# Substitutions in a minibinder against Immunity protein 22

The binder covers a surface of Immunity protein 22 from *Mucilaginibacter* made of strands, neighbouring loops and a short helical stretch, where aromatic and aliphatic side chains lie among polar and charged ones. All structures and effects on binding described here are computed, not measured.

Target sequence, possibly one domain of the protein: MDYTITPYESLGNISLGLHRNEIRELLKEPYTEFYRSESSKAPIDFYVDLGLLINYEENFLCEAIEIVKPANPILFTIELLNLPYASVEEQIADWDDGLKIMSTGFTSYKFGVGVYAPNRDDSPNEISESVIVFKKGYYD

Starting minibinder, 80 residues: MRRRVTVRVKRDVKITLEELRRLEVKSIDLDEAEELVREAPVVGVPAMTRDVAVIIVERDGELEAYLVNLEDGELVVEYE

Modelled complex:
Amino acid sequence: MDYTITPYESLGNISLGLHRNEIRELLKEPYTEFYRSESSKAPIDFYVDLGLLINYEENFLCEAIEIVKPANPILFTIELLNLPYASVEEQIADWDDGLKIMSTGFTSYKFGVGVYAPNRDDSPNEISESVIVFKKGYYD
Amino acid sequence: MRRRVTVRVKRDVKITLEELRRLEVKSIDLDEAEELVREAPVVGVPAMTRDVAVIIVERDGELEAYLVNLEDGELVVEYE
């Protein structure tokens, strides 16, 4: 599968804003659904073999894609889950001088990408735990 | 105050989609996750993001999958 990130638009062929049914037809892979709570009206679809957690709005349009191993998400040429966290942060900072760096990773609002590395302070050279690709307005 | 729950993983299990699809899955919060992990060994953590974690526990010889809603809290994994 193609894991190339197009900022604010897509992960490979999976476009943000696609309906859940369209994503199922694109991936043609089995998934397990979760709900964040009993009151949640939209699921999270976990494609475990692809390393994708697809997050939907209540209207079942894709609002964010969370990416874990075994996926290999790539922003430009940077392999976000195959390089040391510190190397990823440094390289993305070259492209985004407004990068929001936190104790658990960073968020690039320029590119609509977040990297989760909860151990970065103690182990900056570990591989990050996950990546999020999100639509405009997701964090409003 | 930041909520933190430590999870000790008894073994590192690579869960397949077929295995996960056979499990009954539930969503819980961090308080519920803390109670759960005191009573059942965690055998895998196939996903950990800022907002959610998926954990696999073994109870009475059966596997169960949970999505843990982290909210503003944190799940810390230690391997044994």

Each trial alters the incumbent, the best design so far, and is compared with it.

## Trial 1: M48Q and D51F

Q: What follows from making M48Q and D51F together in a binder loop?

A: The pair is predicted to destabilize the complex greatly. Met48 makes a backbone hydrogen bond to target Ser130, and Asp51 lies near the like-charged target Glu66. The variant cannot be placed reliably, so contacts cannot explain the loss, and neither substitution can be singled out.

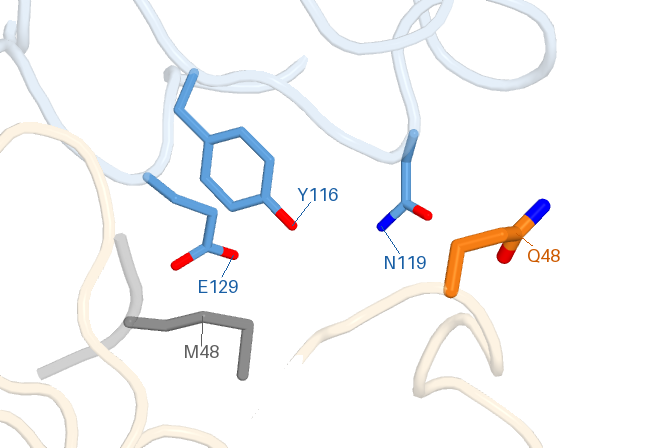
M48Q laid onto the earlier pose, with the old side chain gray, the new one orange, and target Tyr116, Asn119 and Glu129 blue. Only one of the repeated predictions is pictured each time, with dashes for its possible hydrogen bonds; only those that persist from model to model count as bonds in the text.

## Trial 2: R2Y and M48L

Q: How do the loop substitutions R2Y and M48L fare?

A: This variant is expected to be a stronger binder and becomes the incumbent. Leu48 keeps the backbone bond to target Ser130 and adds packing against target Tyr116 and Glu129. Arg2 only grazes the target, and Tyr2 makes no lasting contact. Leucine's packing may help, but the two effects are not separated.

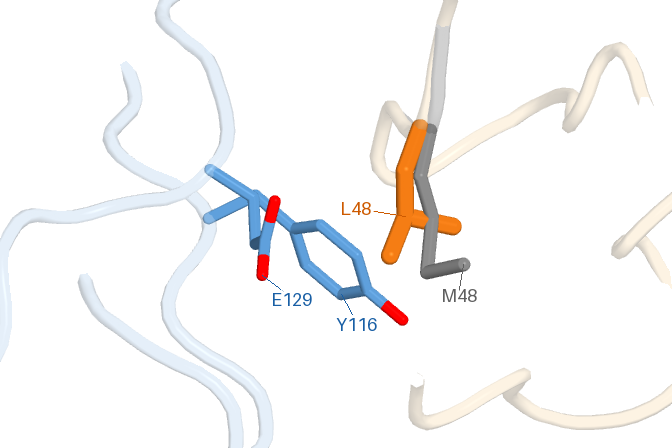
M48L beside target Tyr116 and Glu129.

## Trial 3: T49Y

Q: What does T49Y do at the next loop position?

A: A much weaker binder is expected. Thr49 hydrogen-bonds to target Glu66 and rests against it and target Ser130, whereas the variant has no dependable placement. Tyrosine probably cannot fit its ring where threonine's short, polar side chain sits.

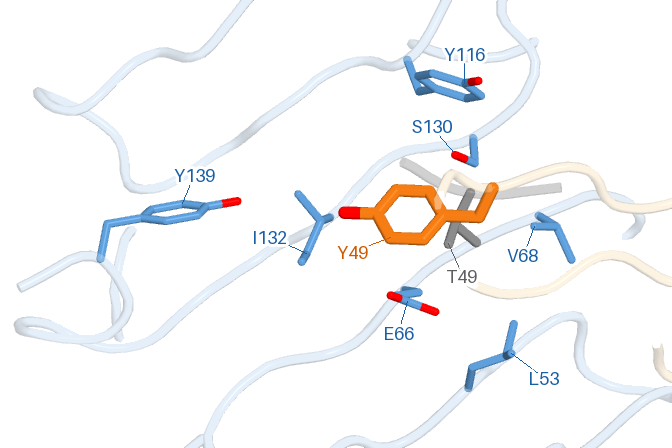
T49Y among target Leu53, Glu66, Val68, Ser130 and Ile132.

## Trial 4: L17Y

Q: How does L17Y, in the binder's first helix, affect the complex?

A: It is predicted to stabilize the complex and is carried forward. In the incumbent, Leu17 touches target Pro30 and Val48. Tyr17 meets target Pro30 and Tyr31 and makes a backbone hydrogen bond to target Asp49, suggesting a better-seated helix.

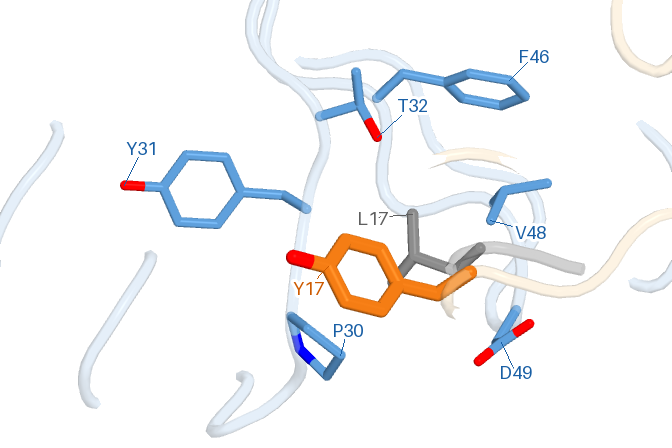
L17Y near target Pro30, Tyr31, Val48 and Asp49.

## Trial 5: Y17A and V54L

Q: What happens when Y17A is paired with V54L in the binder's third strand?

A: Predicted stability is about unchanged, so the incumbent stays. Ala17 retains only target Pro30 of tyrosine's partners, while Leu54, like valine, lies against target Phe34 and Phe46. Binder Leu20 loses target Val48, and binder Ala47 loses target Val68. The substitutions could each be neutral, or they could cancel.

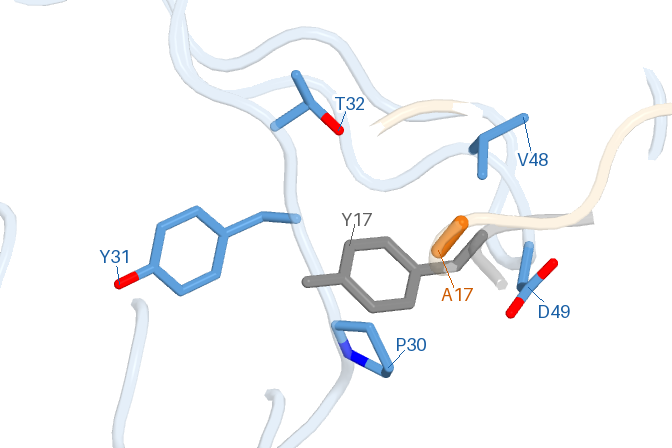
Y17A near target Pro30, Tyr31 and Asp49.

## Trial 6: Y17A

Q: What does Y17A do alone?

A: It is predicted to stabilize the complex, giving a new incumbent. Ala17 gives up target Tyr31, keeps target Pro30, and touches target Asp49 while retaining the backbone bond. Binder Glu18 now reaches target Pro30, and binder Asn69 hydrogen-bonds to the backbone of target Arg36. A methyl group may let the helix settle closer. By comparison, V54L appears to cancel this benefit in trial 5.

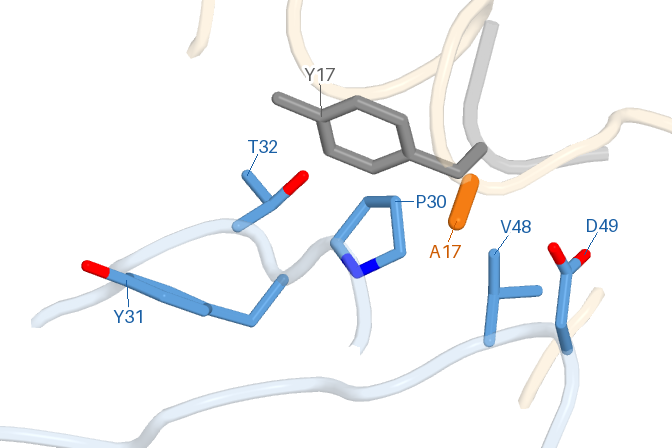
Y17A with target Pro30, Val48 and Asp49.

## Trial 7: I15E and L67F

Q: What comes of I15E in a binder loop together with L67F in the fourth strand?

A: The design is expected to be a far weaker binder. Ile15 brushes target Val48 and Asp49, while Glu15 finds no steady partner. Phe67 keeps leucine's contact with target Phe34 and adds target Arg36 and Ile44. Binder Arg21 gains a salt bridge to target Asp49, but binder Ala17 exchanges target Pro30 and Asp49 for Val48. Either substitution might have shifted the helix.

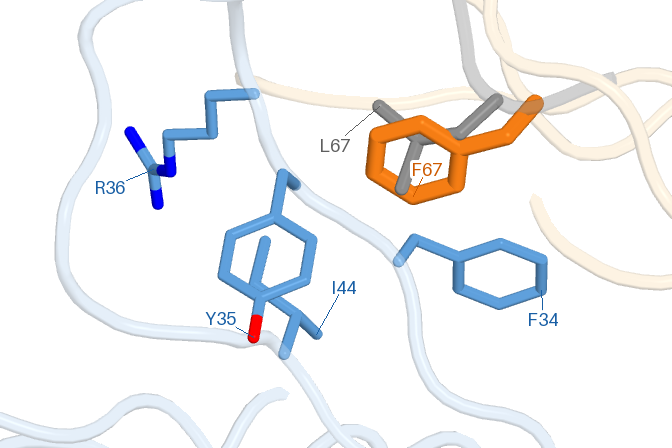
L67F beside target Phe34, Arg36 and Ile44.

## Trial 8: A47G

Q: What is the effect of A47G, which removes a methyl group from a binder loop?

A: The substitution is predicted to destabilize the complex. Ala47 nestles against target Phe46, Leu53 and Val68, whereas glycine only skims Phe46 and Val68. Lost hydrophobic packing and a looser backbone are plausible causes.

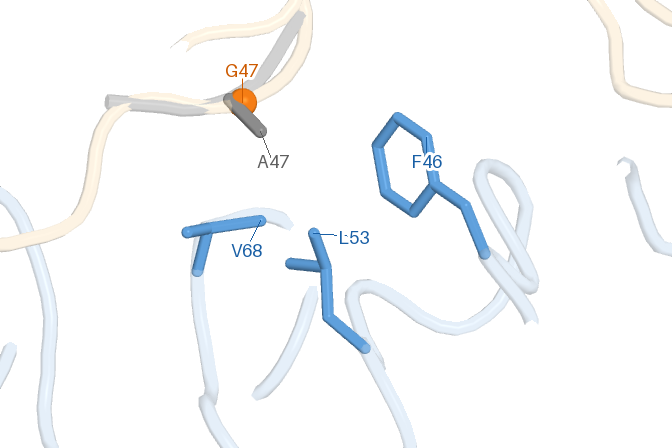
A47G facing target Phe46, Leu53 and Val68.

## Trial 9: A17K

Q: How does the design fare with A17K in its first helix?

A: A large destabilization is predicted. Lys17 still touches target Pro30 and Asp49 and forms salt bridges with target Glu29 and Asp49. However, alanine's backbone bond disappears, and binder Glu18 leaves target Pro30. Surface salt bridges compete with water and may not repay a disturbed fit.

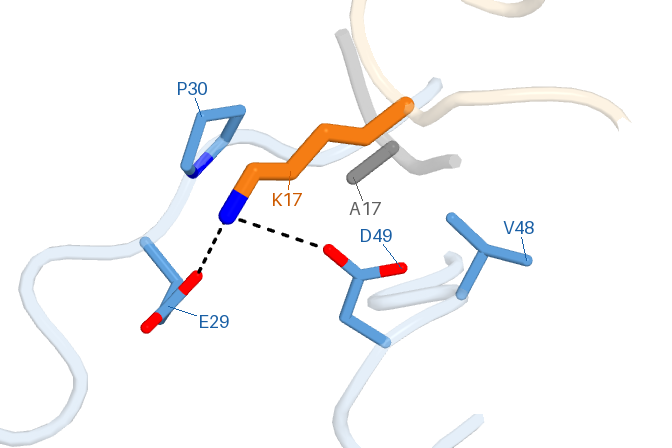
A17K near target Glu29, Pro30 and Asp49.

## Trial 10: N69H

Q: What does N69H do in the binder's fourth strand?

A: A weaker binder is expected. Asn69 hydrogen-bonds to the backbone of target Arg36, while histidine merely leans on that residue. The ring probably cannot reproduce the amide's bonding geometry.

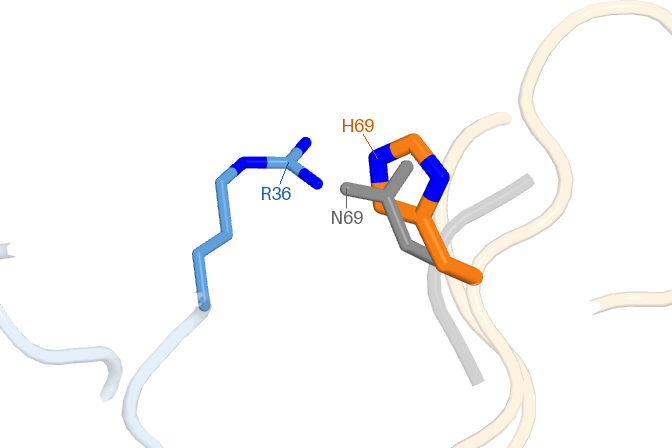
N69H beside target Arg36.

## Trial 11: A47I

Q: What follows from A47I, which enlarges a hydrophobic loop residue?

A: It is predicted to destabilize the complex severely. Ile47 keeps target Phe46 and Leu53 but loses Val68, and binder Ala17 parts from target Pro30 and Asp49. New hydrogen bonds from binder Arg50 to target Phe106 and Thr107 do not compensate. The extra bulk seems to push the binder out of position.

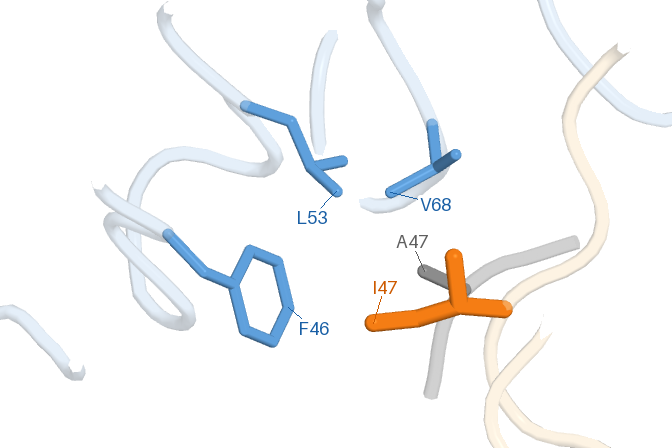
A47I facing target Phe46, Leu53 and Val68.

## Trial 12: L48A

Q: How does L48A, in the same loop, compare with the incumbent?

A: It is expected to be a weaker binder. Ala48 preserves the backbone bond to target Ser130 but lacks leucine's packing against target Glu129. Among other shifts, binder Ala17 loses target Asp49. This suggests that the leucine side chain itself contributes.

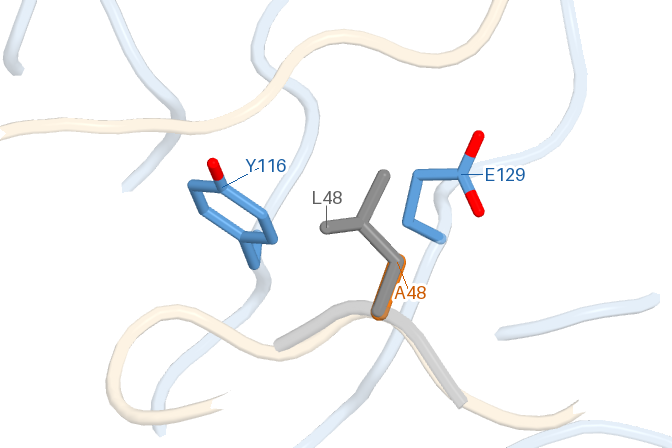
L48A beside target Tyr116 and Glu129.

## Trial 13: L20I

Q: What happens with L20I, an exchange of isomers in the first helix?

A: The exchange is predicted to destabilize the complex. Both residues contact target Thr32, Phe46 and Val48, so their partners do not explain the result. Isoleucine branches nearer the backbone and suits helices less well, which may be why binder Ala17 loses packing against target Asp49.

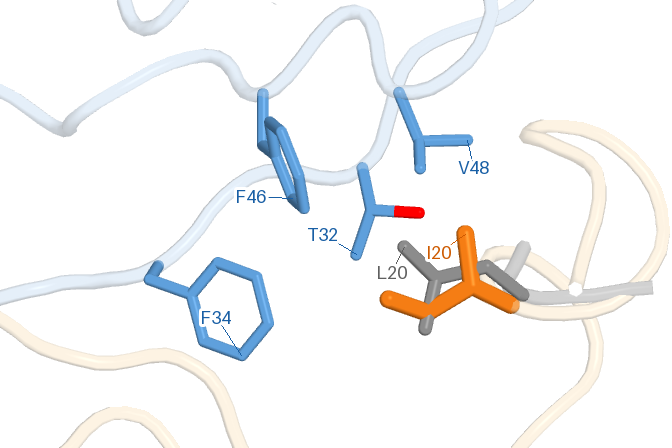
L20I among target Thr32, Phe34, Phe46 and Val48.

## Trial 14: R21S

Q: What does R21S do one position further along the helix?

A: Predicted binding is essentially the same, and the incumbent is retained. Arg21 only brushes target Pro30, Tyr31 and Thr32, and serine brushes the latter two. Although binder Glu18 loses target Pro30, position 21 appears peripheral.

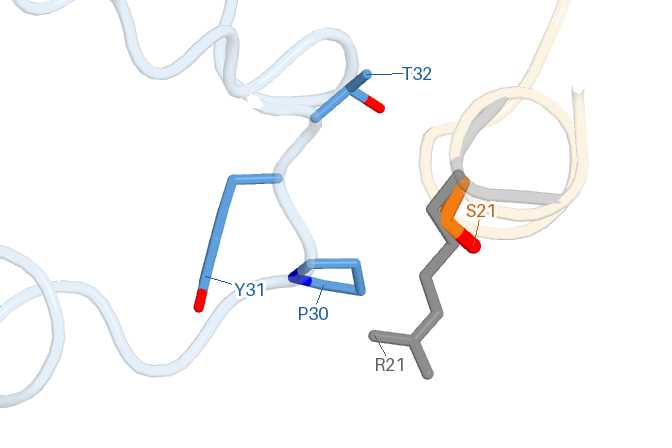
R21S near target Pro30, Tyr31 and Thr32.

## Trial 15: P46W

Q: How does the loop substitution P46W affect the design?

A: A far weaker binder is expected. Binder Pro46 rests on target Phe46. Tryptophan also reaches target Val48, but binder Ala17 loses its packing and bond with target Asp49. Added bulk or the loss of proline's rigidity could be responsible.

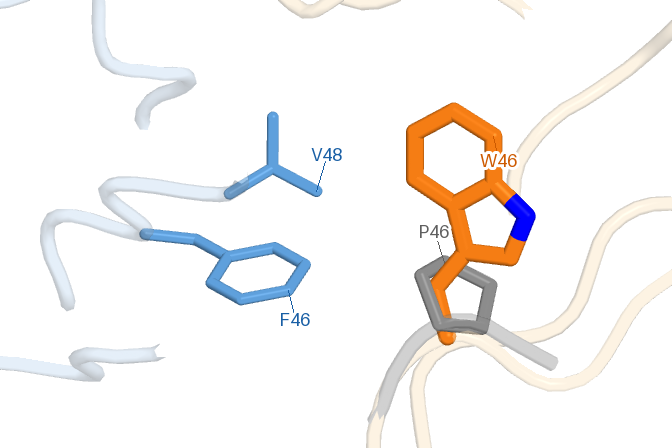
P46W beside target Phe46 and Val48.

## Trial 16: A47T

Q: What results from A47T, which puts a hydroxyl group in that loop?

A: It is predicted to destabilize the complex greatly. Like isoleucine, Thr47 keeps target Phe46 and Leu53 but loses Val68. Binder Ala17 also loses target Asp49, and binder Leu20 loses target Val48. Branched side chains apparently crowd this site, and a hydroxyl is probably ill suited to its nonpolar lining.

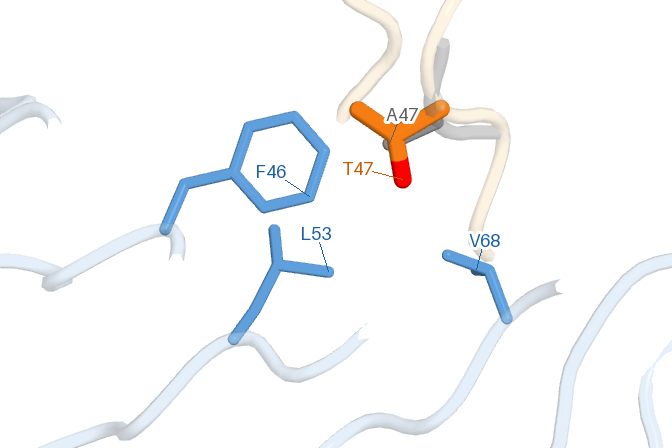
A47T facing target Phe46, Leu53 and Val68.

## The design with R2Y, L17A and M48L

The best design is the incumbent from trial 6, which is expected to be a much stronger binder than the start.

Final sequence: MYRRVTVRVKRDVKITAEELRRLEVKSIDLDEAEELVREAPVVGVPALTRDVAVIIVERDGELEAYLVNLEDGELVVEYE

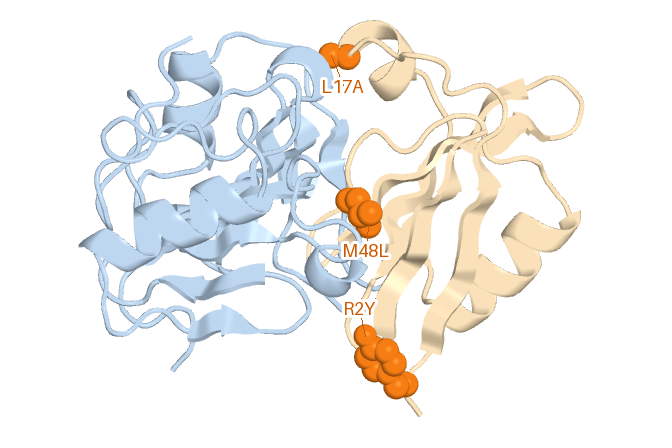
The final complex, with the target pale blue, the binder pale orange, and the side chains changed by R2Y, L17A and M48L as orange spheres.

## What this target wants from a binder

The predictions favor a closely fitting binder loop. Pro46 rests on target Phe46, and Ala47 offers just a methyl group to target Phe46, Leu53 and Val68. Leu48 combines side-chain packing with a backbone bond to target Ser130, and the short, polar Thr49 bonds to target Glu66.

In the binder's helix, they favor a small Ala17 against target Pro30 and Asp49, and Leu20 over target Thr32, Phe46 and Val48. On its strands, the favored design keeps aliphatic Val25, Val54 and Leu67 around target Phe34, with polar Ser27 and Asn69 bonding to the backbone of target Tyr35 and Arg36, respectively.

They disfavor glycine or branched residues at binder position 47, large aromatics at 46 and 49, alanine at 48, lysine at 17, isoleucine at 20 and histidine at 69. Added packing or salt bridges are a poor trade in these models when binder residue 17 loses its backbone bond to target Asp49.